# A helical minibinder at the surface of an Smr domain

The starting design is a 71-residue minibinder with three helices, the second and third of which lie against an Smr domain-containing protein from the Bacteroidota/Chlorobiota group. All structures and outcomes described here are computed predictions rather than measurements, and real binding may differ.

Target sequence: MLRRPTLTDDGRAVTLDLHGARIAEAEHLARRAAQEASGAGRSTLRIVHGASTTDWDGGNRTVKTALLDLLDSGALDAWVASEHLTEGAMLLGLSASGAPDRRRLTIGDL

Starting binder sequence: MEKWLKLLKSIKKIVQTLKNDEQAQRIKRRVKVFEKKINEIIKSGKVDKEIINDLKLNYFFIIKMIKDKLQ

Helix 2 presents basic side chains to an acidic part of the target. Binder Arg26 rests against target Asp72 and Ser73, while binder Arg29, Arg30 and Lys37 form salt bridges among target Asp72, Asp77 and Glu83. On helix 3, binder Asp54 and Leu57 follow the target strand from His84 to Thr86. Binder Phe60, Phe61 and Lys64 gather around target Trp56, which sits in a loop.

## Around target Trp56 and Asp72

The first design carries F60E, replacing a helix 3 ring that lies against target Trp56. It comes out far behind the starting design in the prediction and has no reliable placement on the target. In this sequence, the charged side chain may fail to make up for the lost aromatic packing.

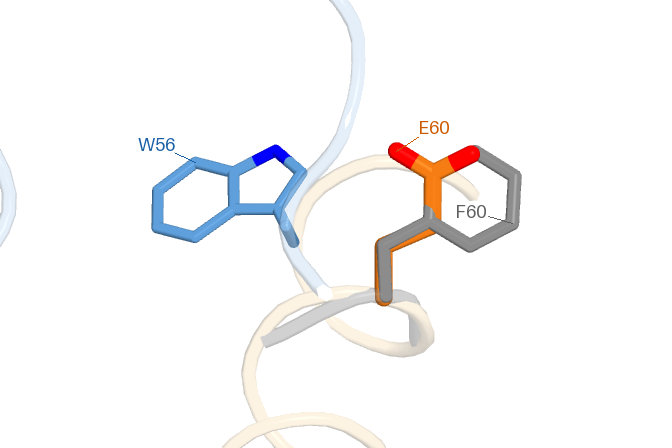
F60E near target Trp56, overlaid on the earlier pose, with the old side chain gray, the new one orange and the target's residues blue. The close-ups each come from a single predicted structure, whose polar contacts are dashed; only those that persist from model to model count as bonds in the text.

R30L+K64Y alters both contacting helices. Binder Arg30 forms salt bridges with target Asp72 and Glu83, and binder Lys64 leans on target Trp56. The prediction puts this design far behind, with no clear binding geometry. Leucine cannot keep the salt bridges, a plausible cost, but the effects of the two replacements cannot be separated.

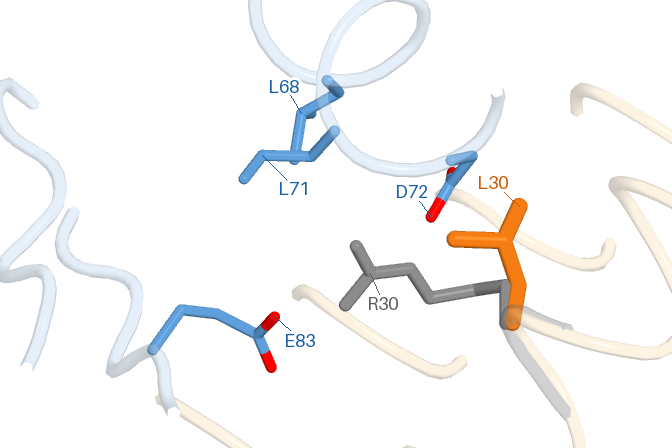
R30L, overlaid on the earlier pose, with target Leu68, Leu71, Asp72 and Glu83.

K64E reverses the charge of the binder lysine that lies against target Trp56. This design also falls far behind, and its position is uncertain. Lysine can lay its aliphatic chain and positive charge along an indole ring, so a shorter, acidic side chain is probably a poor substitute here.

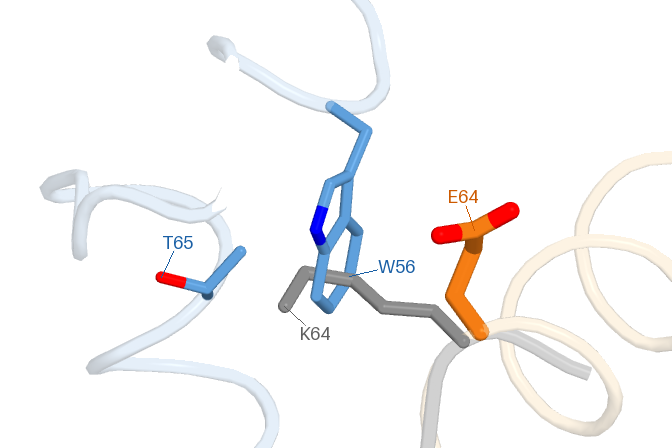
K64E beside target Trp56 and Thr65.

## The target strand and the neighboring helix

D54M replaces a helix 3 aspartate that contacts target His84 and hydrogen bonds to the backbone of target Leu85. The design comes out far behind in the prediction, without a settled pose. Methionine is ill suited to that hydrogen bond, which may help align helix 3 with the strand.

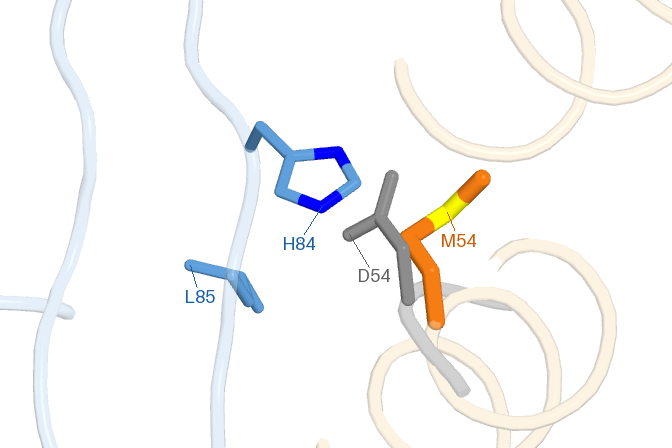
D54M, superposed on the earlier pose, with target His84 and Leu85.

In R26H+E50K, the original arginine touches target Asp72 and Ser73, while the glutamate, on helix 3, only grazes target His84. The pair lands far behind the starting design and cannot be placed with confidence. A shorter, mostly neutral histidine may suit the acidic surface less well, though E50K could also contribute.

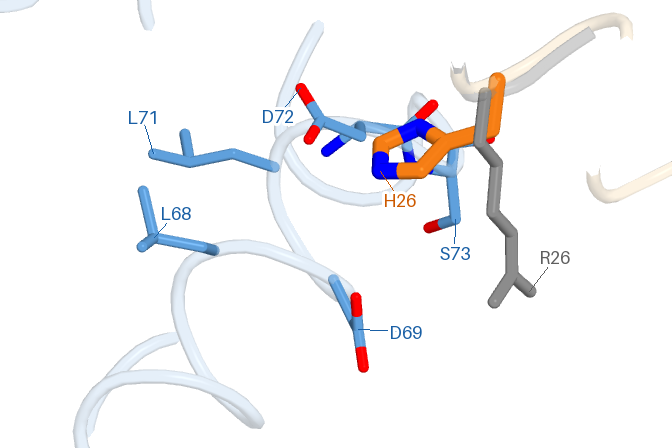
R26H, superposed on the earlier pose, near target Asp69, Asp72 and Ser73.

R26L+F61Y removes the same arginine from target Asp72 and Ser73 and adds a hydroxyl to the binder ring that contacts target Trp56 and Leu68. Again the prediction leaves the design far behind, with no dependable pose. Losing positive charge beside the aspartate is one possible cause, but this design alone cannot distinguish the two replacements.

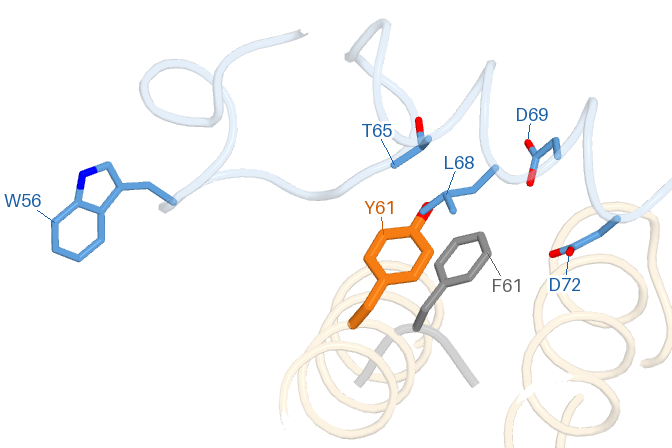
F61Y among target Trp56, Thr65, Leu68, Asp69 and Asp72.

F61G removes the binder side chain that meets target Trp56 and Leu68. The result is far behind, and the arrangement of the complex is unresolved. Glycine probably leaves a gap in the hydrophobic packing and may also loosen helix 3.

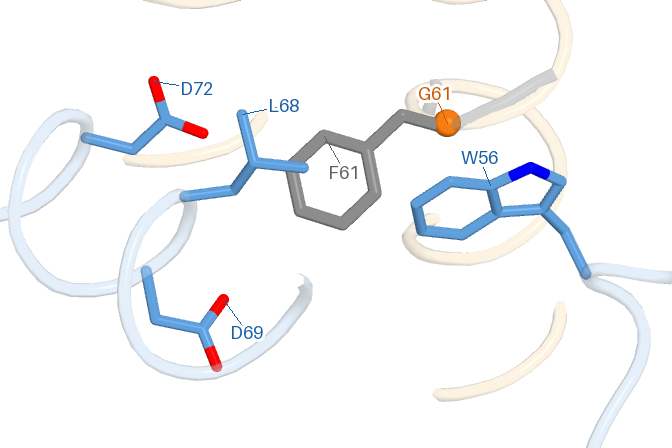
F61G, overlaid on the earlier pose, with target Trp56, Leu68, Asp69 and Asp72.

N53R lengthens a helix 3 residue that only brushes target Thr86 and Glu87. The design comes out behind in the prediction. The arginine lies against target Glu87 and forms a salt bridge with it, but binder Phe60 loses contact with target Trp56. The new pairing may shift the helix at the expense of packing farther along.

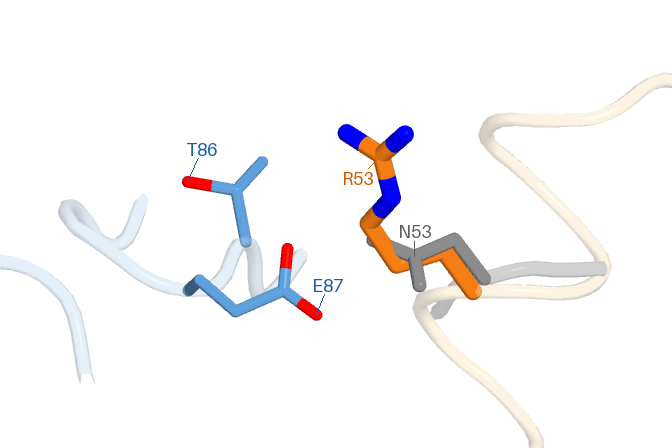
N53R beside target Thr86 and Glu87.

F61Y is next made alone, at the phenylalanine that touches target Trp56 and Leu68. It comes out ahead in the prediction and is carried forward as the best design so far. The tyrosine keeps the Leu68 contact, no longer packs steadily against Trp56, and hydrogen bonds to the backbone of target Asp69. A ring with a polar tip probably suits this spot on the target helix. The result also suggests that R26L, alone or in combination, accounts for the setback of R26L+F61Y.

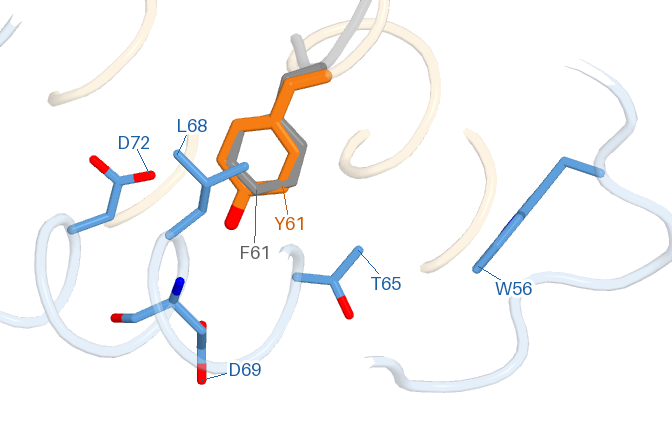
F61Y with target Trp56, Thr65, Leu68, Asp69 and Asp72.

## Along target Glu83 to Thr86

R30H+K37Y+K64H replaces three basic binder residues. Arg30 pairs with target Asp72 and Glu83, Lys37 engages both the side chain and backbone of target Glu83, and Lys64 contacts target Trp56. Against the best design so far, this one comes out far behind and lacks a credible pose. Reduced charge complementarity is a likely factor, although no single replacement can be blamed.

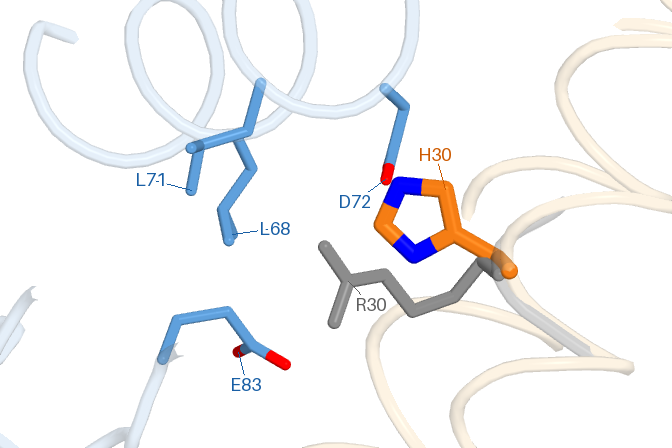
R30H, placed on the earlier pose, near target Leu68, Leu71, Asp72 and Glu83.

N58H changes a helix 3 asparagine that lightly touches target Leu85. In the prediction, the design falls behind. The histidine packs against that leucine, binder Asp54 gains a hydrogen bond to target His84, and binder Leu57 reaches target Trp56. However, binder Lys37 loses its salt bridge to target Glu83. These mixed changes do not clearly explain the outcome.

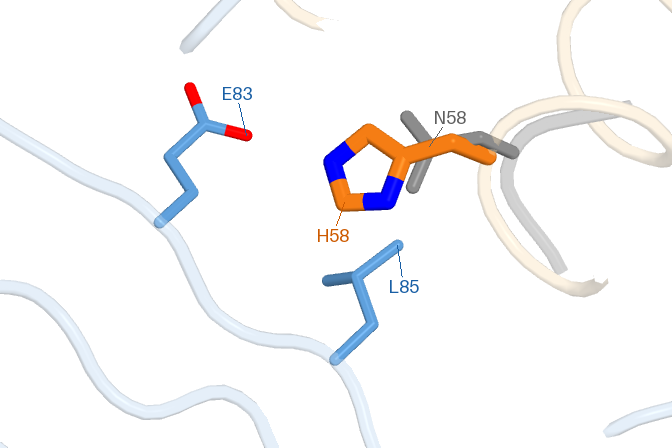
N58H beside target Glu83 and Leu85.

R26N+D54F+N58Y replaces the arginine beside target Asp72 and Ser73, the aspartate that holds target His84 and Leu85, and the asparagine at the edge of that leucine. The design trails far behind, with no well-defined position. Two large rings may crowd the strand, and the lost backbone hydrogen bond or positive charge could matter as much.

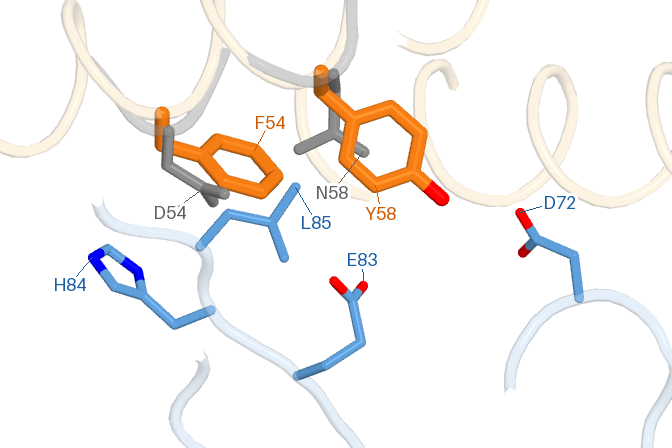
D54F+N58Y, overlaid on the earlier pose, with target Asp72, Glu83, His84 and Leu85.

K37T+L57Y affects the strand contacts of both helices, since binder Lys37 bonds to target Glu83 and binder Leu57 rests on target Leu85 and Thr86. This design comes out far behind the one carrying only F61Y, and its pose is unreliable. Threonine may be too short to reach the strand, tyrosine may be too bulky, or both.

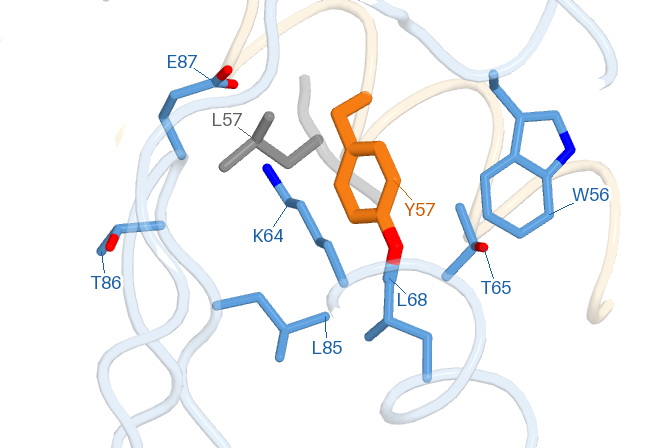
L57Y with surrounding target residues, including Trp56, Leu68, Leu85, Thr86 and Glu87.

## The target helix from Leu68 to Ser73

L7K+R26K combines a replacement on helix 1, where the leucine has no stable target contact, with one at the arginine beside target Asp72 and Ser73. The prediction places it ahead, and both replacements join F61Y in the best design so far. Binder Lys26 keeps the arginine's contacts and adds packing and a salt bridge with target Asp69, although the salt bridge between binder Lys37 and target Glu83 is lost. Binder Lys7 makes no lasting contact, so R26K is the likelier contributor, but it is not tested alone.

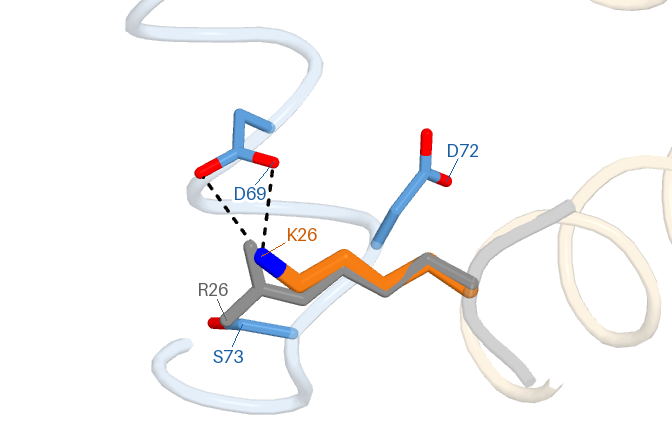
R26K beside target Asp69, Asp72 and Ser73.

K26R+V33L+Y61E changes the lysine now paired with target Asp69, a helix 2 valine that skims target Glu83, and the tyrosine on target Leu68. It comes out far behind in the prediction, with no convincing placement. Glutamate at binder position 61 would trade hydrophobic packing for a negative charge near the target's aspartates, a plausible penalty that is not isolated here.

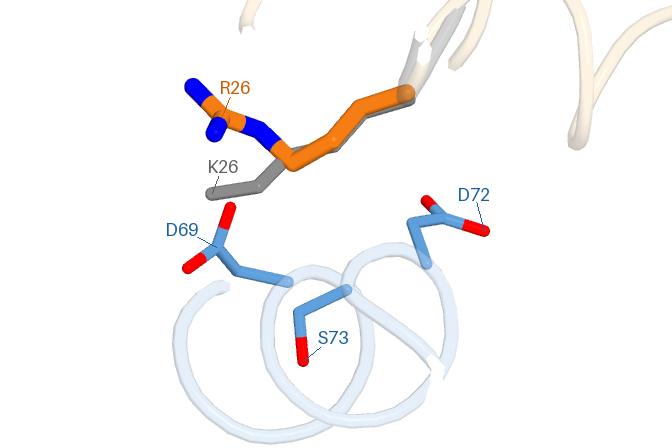
K26R, superposed on the earlier pose, with target Asp69, Asp72 and Ser73.

K37L+Y61F+K64V makes three binder positions more hydrophobic. Lys37 hydrogen bonds to the backbone of target Glu83, Tyr61 contacts target Leu68, and Lys64 lies on target Trp56. The design ends up far behind, and its contacts cannot be assigned reliably. Because phenylalanine supports a defined interface in the starting design, losing the lysines may explain much of the drop.

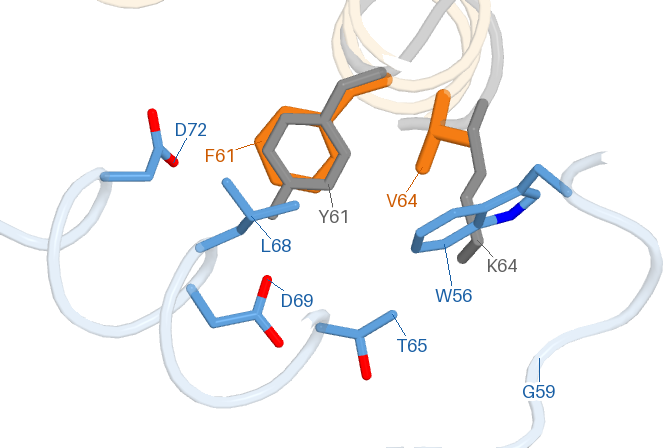
Y61F+K64V near target Trp56, Thr65, Leu68 and Asp69.

## The binder scaffold and its contacting helices

I11V trims a helix 1 isoleucine that has no persistent contact with the target. The design comes out about level in the prediction and is not retained. The valine likewise stays out of the interface. The salt bridge from binder Lys37 to target Glu83 returns, apparently with little benefit.

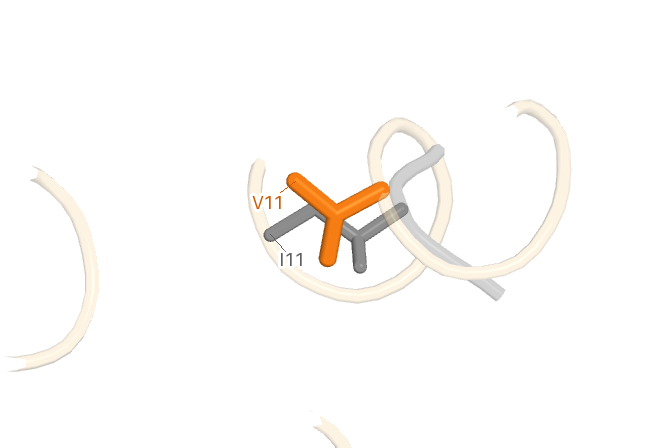
I11V in the binder, with no target residue close enough to be drawn.

K26R+K46E+Y61E replaces the lysine against target Asp69, Asp72 and Ser73, a loop lysine without a steady target partner, and the tyrosine on target Leu68. The prediction puts it far behind the best design so far and yields no trustworthy pose. Added negative charge and the lost ring may both count. This design shares K26R and Y61E with an earlier one that fares similarly, so their effects remain entangled.

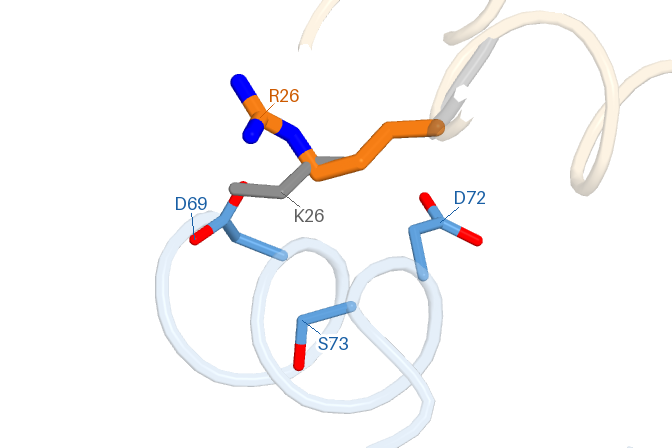
K26R, overlaid on the earlier pose, beside target Asp69, Asp72 and Ser73.

I11V+N58H+F60E changes the helix 1 isoleucine outside the interface, the asparagine that grazes target Leu85, and the phenylalanine on target Trp56. The design comes out ahead in the prediction, and all three replacements are kept. Binder His58 packs against target Leu85, while binder Glu60 both touches target Trp56 and hydrogen bonds to it, presumably through the indole NH.

Made singly, I11V is level, and in earlier backgrounds N58H is behind and F60E far behind. The gain therefore seems to depend on the combination or on the replacements already in place. One possibility is that the other contacts hold helix 3 where the glutamate can reach its partner.

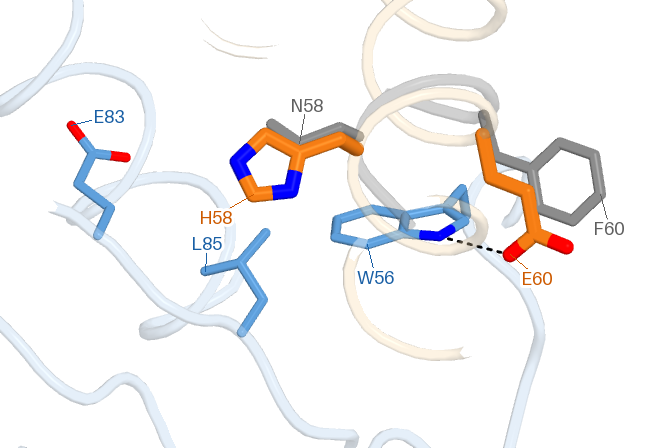
N58H+F60E with target Trp56, Glu83 and Leu85.

## The interface as a whole

The best design overall carries L7K+I11V+R26K+N58H+F60E+F61Y. It comes out far ahead of the starting design, and its interface is predicted with confidence.

Final binder sequence: MEKWLKKLKSVKKIVQTLKNDEQAQKIKRRVKVFEKKINEIIKSGKVDKEIINDLKLHYEYIIKMIKDKLQ

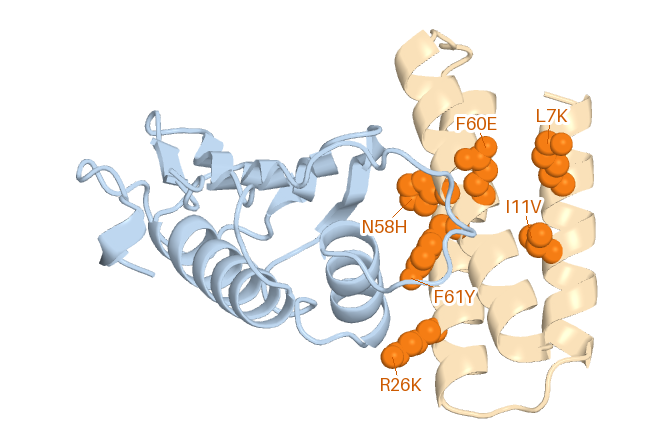
The whole final complex, with the target pale blue, the binder pale orange and the side chains that differ from the start as orange spheres.

On helix 2, the predictions favor long, basic side chains facing the target's acidic patch. Binder Lys26 pairs with target Asp69, binder Arg29 with target Asp77, and binder Arg30 with target Asp72 and Glu83. Binder Arg29, which is never varied, also hydrogen bonds to the target backbone at Leu71 and Asp72. Binder Lys37 holds the backbone of target Glu83, though its salt bridge appears dispensable.

On helix 3, they favor a small hydrogen-bonding residue, Asp54, at target His84 and Leu85, and a medium-sized aliphatic one, Leu57, along target Leu85 to Glu87. Tyrosine is preferred at binder position 61, where it ends up against target Trp56 and Leu68, and F61Y is the only replacement to come out ahead alone. Lysine is favored at binder position 64, beside the same tryptophan. Binder His58 and Glu60 are supported only in the final combination.

The predictions disfavor glycine at binder position 61, glutamate at 64, methionine at 54 and, less strongly, arginine at 53. Combinations that strip positive charge from helix 2 or put glutamate at 61 also fall far behind. An added contact does not ensure a gain, and the favored designs keep the basic face, the hydrogen bonds to the strand and the aromatic ring on target Leu68 together.